# Mutating a nanobody against a thioredoxin family protein

The target was a thioredoxin family protein from a Cyclobacteriaceae bacterium.

Target sequence: MEELNSENYTHAILAKEKPAVVMVKASWCSNCKAMMPVYEKVSEDLDDDANFFYLTVDDNEQLIRSLKIMGVPTTLFYRHGTLVNKKLGKLTAKSISKAIKPLISLSESEARNKEYRSLLSRLFGKK

Starting nanobody, numbered sequentially along the chain: QVQLQESGGGSVQAGGSLRLSCVASGSTSSIFLMDWYRQAPGKQRELVAGISRSGSTNYGDFVKGRFTISRDNAKNTVYLQMDSLKPEDTAVYYCAAMAKLRGGRFPEYWGHGTQVTVSS

A model of the two together, with the target as the first chain:
Amino acid sequence: MEELNSENYTHAILAKEKPAVVMVKASWCSNCKAMMPVYEKVSEDLDDDANFFYLTVDDNEQLIRSLKIMGVPTTLFYRHGTLVNKKLGKLTAKSISKAIKPLISLSESEARNKEYRSLLSRLFGKK
Amino acid sequence: QVQLQESGGGSVQAGGSLRLSCVASGSTSSIFLMDWYRQAPGKQRELVAGISRSGSTNYGDFVKGRFTISRDNAKNTVYLQMDSLKPEDTAVYYCAAMAKLRGGRFPEYWGHGTQVTVSS
Repeated sequence: MEELNSENYTHAILAKEKPAVVMVKASWCSNCKAMMPVYEKVSEDLDDDANFFYLTVDDNEQLIRSLKIMGVPTTLFYRHGTLVNKKLGKLTAKSISKAIKPLISLSESEARNKEYRSLLSRLFGKK
Repeated sequence: QVQLQESGGGSVQAGGSLRLSCVASGSTSSIFLMDWYRQAPGKQRELVAGISRSGSTNYGDFVKGRFTISRDNAKNTVYLQMDSLKPEDTAVYYCAAMAKLRGGRFPEYWGHGTQVTVSS
């Protein structure tokens, strides 16, 4: 499972064949340590369905800021370079699998139409 | 909690220099990133510069080497040295910080801003 940074992030999320999943974690985060075995198992079981990565806050603080990540663990779900879903907190294997399944068949235009927006952005009509 | 206080703003002629300061107080040991942002009237707030706890820096594209961010950890202070100022640099400049909290959260903290005005 490949670690991301500012140099390889864009290339990783633009993969055309499969969705990209990114777990954002930190060395000081106990919930991240608890989730990591679950994430690793899902990455093995669903290797044919998605590409799995992780991003560590440590040494990537500016990238974390630019991604508007406000806590860890956070899991990002991409299709065709578009962020479709963002889930804060510890996830189960079932929750991760359920988030991946609808991404597999999305076209590029469908993924753009489903681009993630924060709840506040949706409520206040930000374009 | 973290509180941020900016100082050093003011008016200057084009080509001049200003040094902004941001003093952090409160739970300062939890801060891992400090930034300067600016907002001109009618424009969106934009990143000017950032500095991490380890001293790693980044700059907005418009800076083009004219500004330098630095940090004095003993004083919990971040500086923005602004040289070769242009009228386009006229804006309110804000200090911001990201700090660790329990439960894996890292909220943003913001100062009240300081006005920088550059006359042609």

All structures and effects on binding were computed, not measured.

## Round 1: S56Y+F106A

The backbone of nanobody Ser56, in CDR2, hydrogen-bonded to target Gln62. Phe106, in CDR3, lay against target Trp28, Val57, Ile64, Ile69, Met70, Gly71 and Val72, with a backbone hydrogen bond to Met70. The mutations were predicted to diminish binding sharply, and no reliable complex emerged. Alanine probably left this hydrophobic patch uncovered, although Tyr56 may also have interfered.

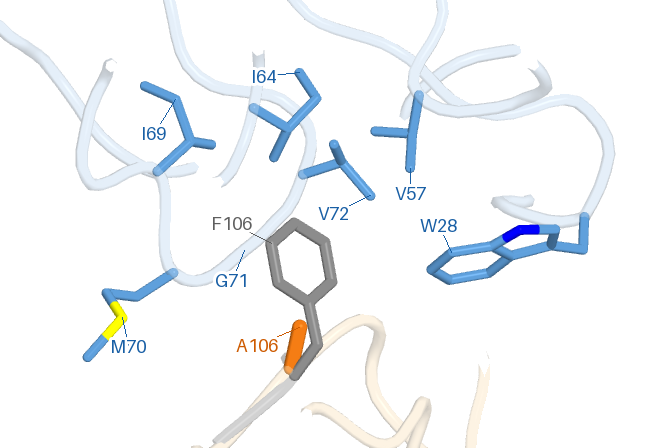
F106A superimposed on the parent's pose, with the old side chain gray, the new one orange and target residues, including Trp28, Ile64 and Met70, blue. Only one of the repeated predictions is pictured each time, with dashes for its possible hydrogen bonds; the text counts only contacts that most of the models share.

## Round 2: T57D+F106I

Nanobody Thr57 only grazed target Gln62, while Phe106 covered the hydrophobic patch. The variant came out far behind in the prediction, without a dependable pose. Either the added charge or the lost ring could have been responsible.

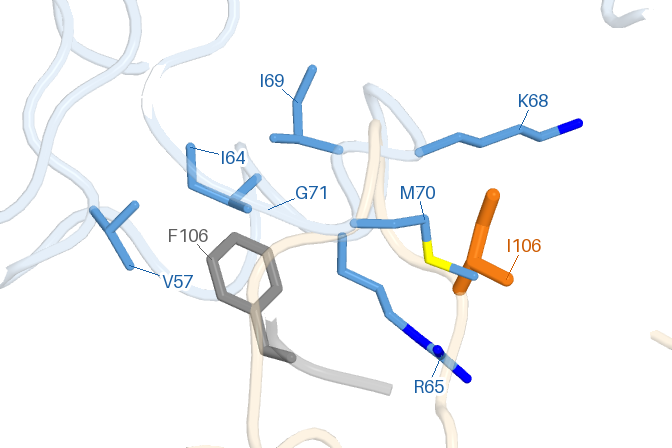
F106I superimposed on the parent's pose, near target Ile64, Ile69 and Met70.

## Round 3: F32Y+T57N

Nanobody Phe32, in CDR1, rested on target Glu61, and Thr57 lay at the edge of Gln62. The modelled interaction got much weaker, and the nanobody could not be placed reliably. Such modest chemical changes suggested that at least one position was sensitive.

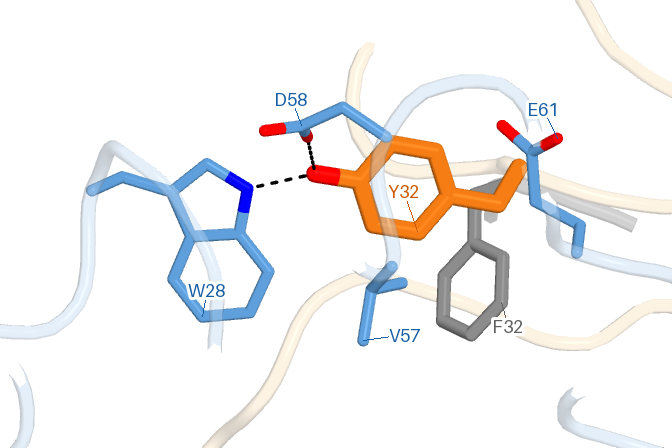
F32Y beside target Trp28, Val57 and Glu61.

## Round 4: A96S+M98L

Both CDR3 residues faced target Arg65, which Ala96 brushed and Met98 pressed against. This pair was predicted to boost binding greatly and became the parent sequence. Ser96 hydrogen-bonded to Arg65, while Leu98 kept the packing. Arginine has a polar tip on a hydrocarbon stem, so a hydroxyl and a compact hydrophobic group plausibly suited its two parts.

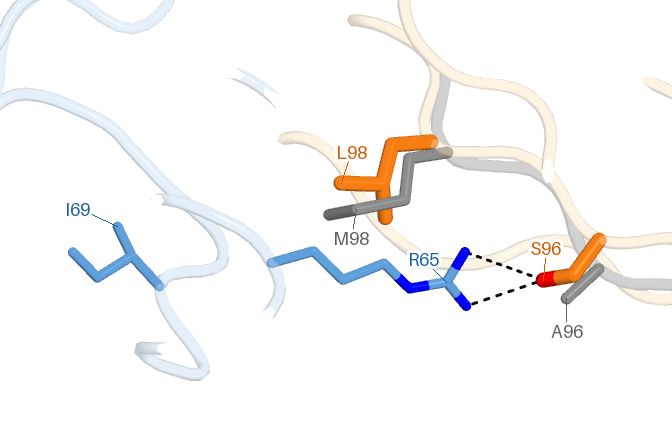
A96S and M98L near target Arg65 and Ile69.

## Round 5: F32E+F106Y

Nanobody Phe32 now touched target Val57 as well as Glu61, and Phe106 still filled the hydrophobic patch. The prediction put the variant far behind, with no trustworthy pose. Glu32 may have been repelled by Glu61, and the Tyr106 hydroxyl may have been costly to bury.

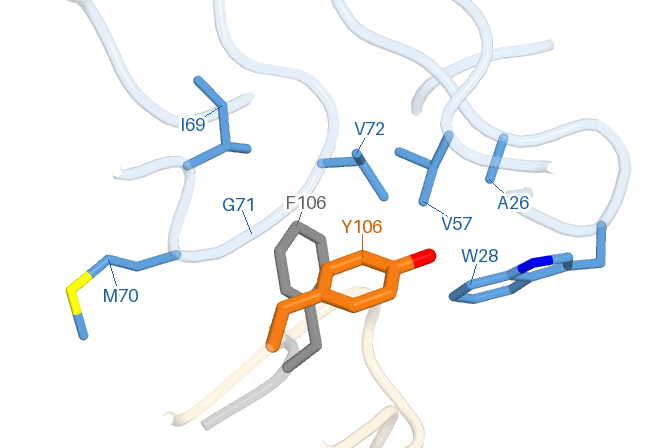
F106Y among target Trp28, Val57, Ile69 and Val72.

## Round 6: K100R+R105Y

In CDR3, Lys100 lay on target Trp28, and Arg105 skimmed Met70 and Gly71. The modelled interaction got stronger, and both mutations entered the parent sequence. Arg100 stayed on Trp28, and Tyr105 packed against Met70, which nanobody Glu108 released. Aromatic rings pair well with both arginine and methionine, so either mutation could have helped.

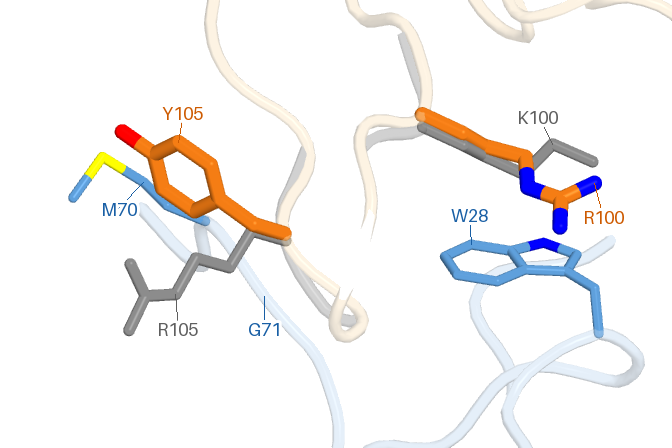
K100R and R105Y with target Trp28, Met70 and Gly71.

## Round 7: G50L+S96G

Nanobody Gly50 made slight contact with target Gln62, and Ser96 hydrogen-bonded to Arg65. The variant came out behind in the prediction. Leu50 reached target Glu61 and Gln62, but Gly96 could not keep the hydrogen bond. Despite some gains elsewhere, nanobody Phe32 lost its packing and Leu33 left Gln62, suggesting that the added bulk displaced CDR1.

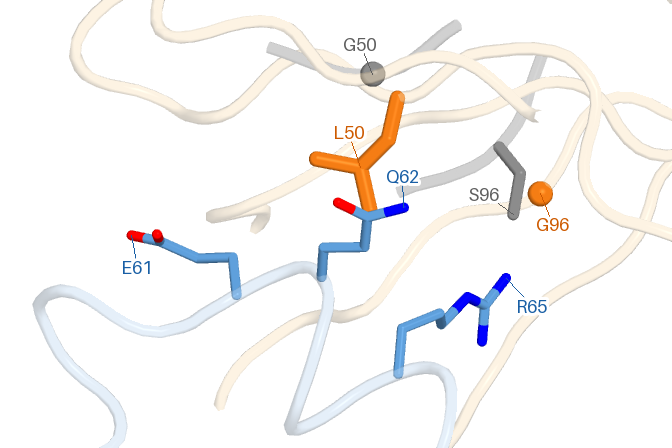
G50L and S96G near target Glu61, Gln62 and Arg65.

## Round 8: D35E+L98W

Nanobody Asp35 formed a salt bridge with target Arg65 and a hydrogen bond with Gln62, while Leu98 packed on Arg65. Enlarging both was predicted to diminish binding greatly. Glu35 kept the salt bridge but lost the hydrogen bond, and Trp98 extended to target Ile64 and Ile69. Nanobody Phe32, Tyr37 and Leu47 all lost contacts, so the larger side chains may have crowded the site.

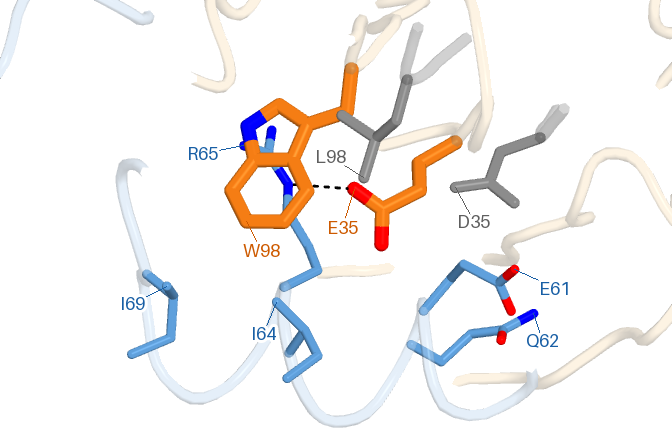
D35E and L98W around target Gln62, Ile64, Arg65 and Ile69.

## Round 9: N58G+F106I

Nanobody Asn58 leaned on target Gln62, and Phe106 spanned the hydrophobic patch. The variant came out ahead in the prediction and became the parent sequence. The backbones of Gly58 and Ser56 both hydrogen-bonded to Gln62, perhaps because glycine let CDR2 approach more closely. Ile106 covered only target Trp28, Met70 and Gly71, but retained the backbone bond to Met70. The ring was therefore dispensable here, and the round 2 result may have reflected T57D or the earlier background.

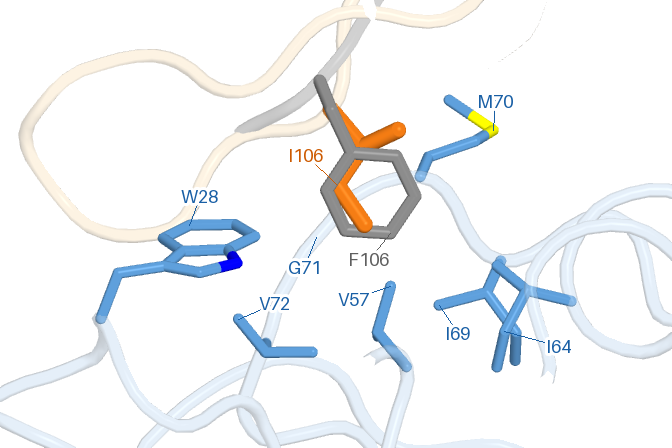
F106I beside target Trp28, Met70 and Gly71.

## Round 10: F32Y+Y105D

Nanobody Phe32 contacted target Val57 and Glu61, while Tyr105 now only skirted Trp28, Met70 and Gly71. Predicted binding fell steeply, leaving no credible pose. Aspartate may have suited those nonpolar neighbours poorly, but the recurrence of F32Y from round 3 also cast suspicion on its hydroxyl.

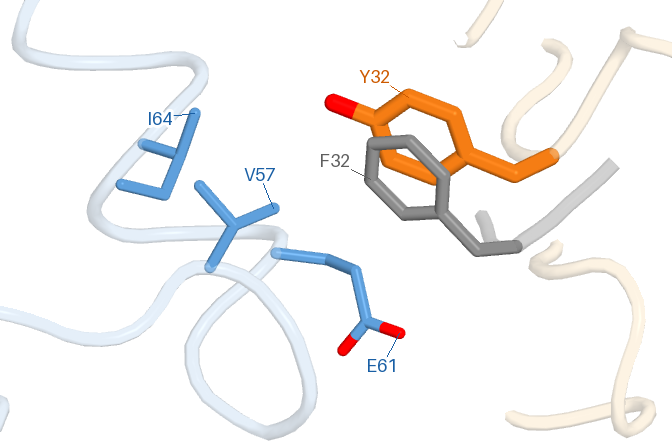
F32Y near target Val57, Glu61 and Ile64.

## Round 11: L33K+I106L

Nanobody Leu33 sat against target Glu61, Gln62 and Arg65, and Ile106 against Trp28, Met70 and Gly71. The modelled interaction became far weaker, and the pose was uncertain. Lysine placed a positive charge near Arg65, a plausible penalty, though leucine's different branching could also have mattered.

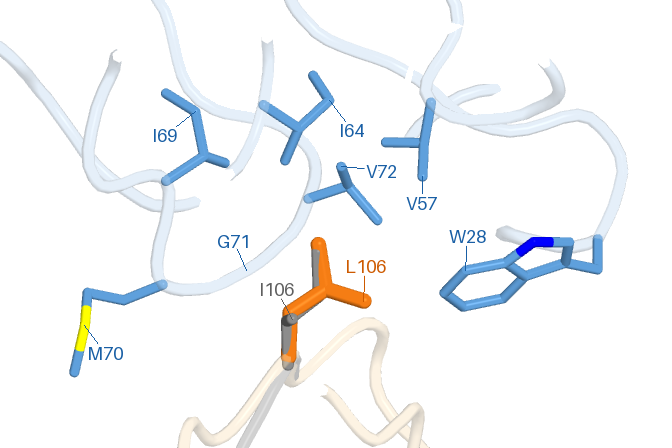
I106L among target Trp28, Ile69, Met70 and Gly71.

## Round 12: F32H+R100L

Nanobody Phe32 bridged target Val57 and Glu61, and Arg100 rested on Trp28. The pair finished far behind in the prediction. Leu100 packed on Trp28 and Val57, but His32 scarcely reached Glu61, and nanobody Ser52 and Ser56 lost target contacts. New bonds from nanobody Ser96 and Glu108 to target Arg65 apparently could not compensate.

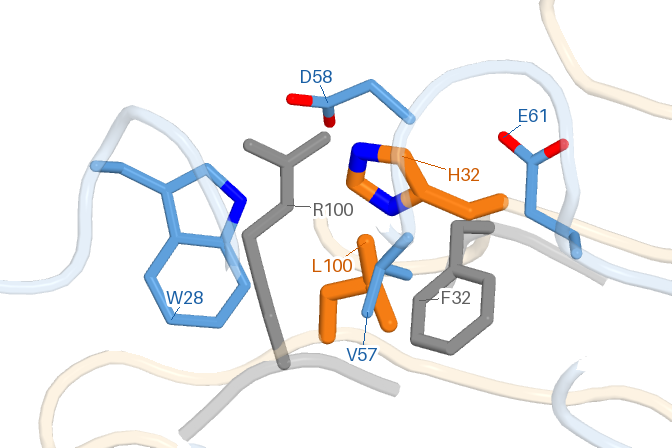
F32H and R100L near target Trp28, Val57 and Glu61.

## Round 13: F32N+L101N

Nanobody Phe32 packed on target Val57 and Glu61, whereas Leu101 just brushed Trp28. These mutations were predicted to diminish binding markedly. Both asparagines made only glancing contacts, and the Ser52 and Ser56 contacts vanished again. Because position 101 contributed little packing either way, losing the phenyl ring was the likelier cause.

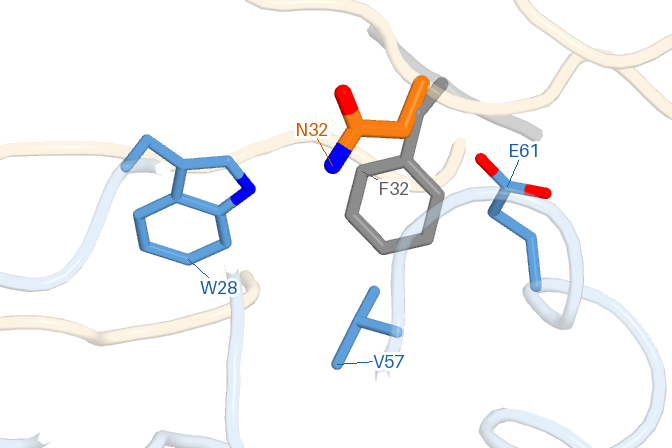
F32N beside target Trp28, Val57 and Glu61.

## Round 14: S56G+R100K

Nanobody Ser56 bonded to target Gln62 through its backbone, and Arg100 lay on Trp28. Predicted binding was essentially unchanged, and the parent sequence stayed. Both contacts survived, as expected if position 56 needed only its backbone and position 100 accepted either long, positive side chain.

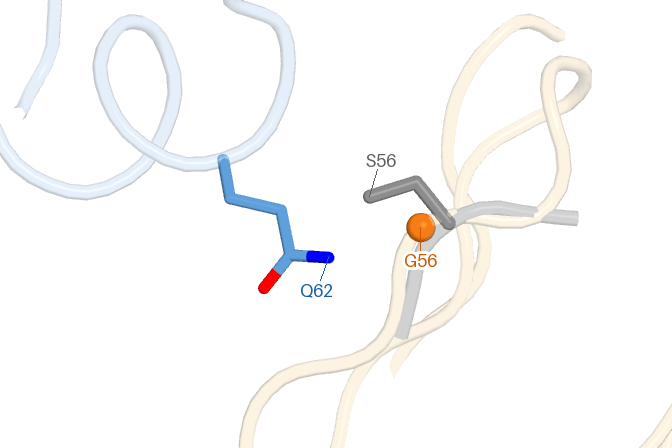
S56G next to target Gln62.

## Round 15: F32K+R100I

Nanobody Phe32 met target Val57 and Glu61, and Arg100 met Trp28. The modelled interaction got much weaker. Lys32 touched Glu61 without forming a salt bridge and lost Val57. Ile100 packed on Trp28 and Val57, but nanobody Ile106 lost Trp28. As in round 12, extra hydrophobic contact at position 100 seemed unable to offset losing the ring, the arginine or both.

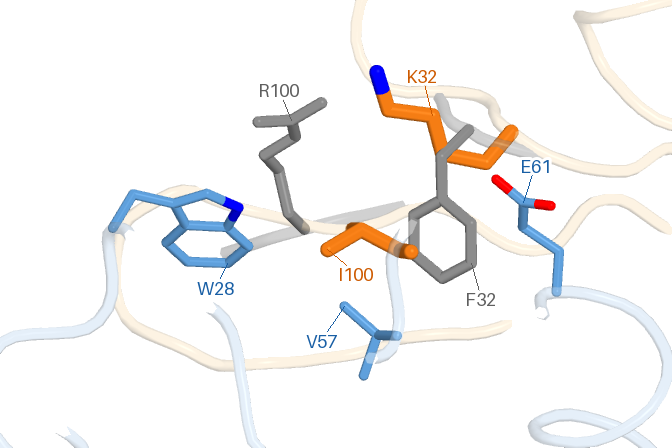
F32K and R100I near target Trp28, Val57 and Glu61.

## What this target wants from a binder

The best design came from round 9 and carried N58G+A96S+M98L+K100R+R105Y+F106I. It came out far ahead of the start in the prediction, with a confidently modelled interface.

Final sequence: QVQLQESGGGSVQAGGSLRLSCVASGSTSSIFLMDWYRQAPGKQRELVAGISRSGSTGYGDFVKGRFTISRDNAKNTVYLQMDSLKPEDTAVYYCSALARLRGGYIPEYWGHGTQVTVSS

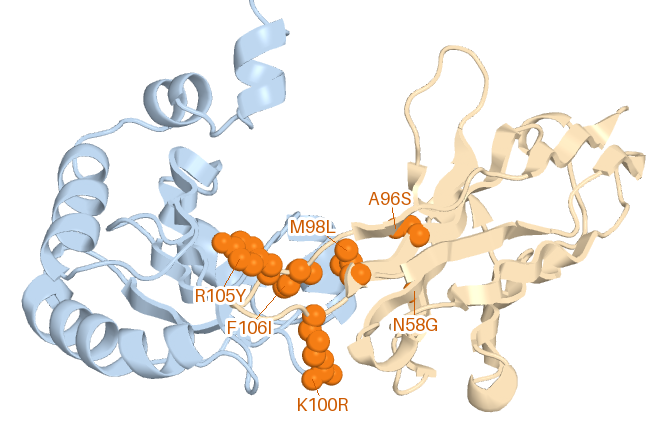
The final complex, with the target pale blue, the nanobody pale orange and side chains that differ from the start as orange spheres.

Along the target's helical face, the predictions favored nanobody Phe32 on Val57 and Glu61, and Leu33 across Glu61, Gln62 and Arg65. Target Arg65 was best served by a short acid at 35 and leucines at 47 and 98. Ser96 arrived with the largest gain, although its hydrogen bond was absent from the final model. Target Gln62 took backbone hydrogen bonds from positions 56 and 58, where small residues sufficed.

At the target's loops, the predictions favored arginine or lysine at nanobody position 100 against Trp28, and isoleucine or phenylalanine at 106. Backbone bonds from nanobody 104 and 106 to target Val72 and Met70 anchored CDR3.

The predictions disfavored replacing Phe32 or Thr57, adding bulk at 35, 50 or 98, and placing lysine at 33, aspartate at 105, or alanine, leucine or tyrosine at 106. Because every mutation had a partner, these single-position preferences remain inferences.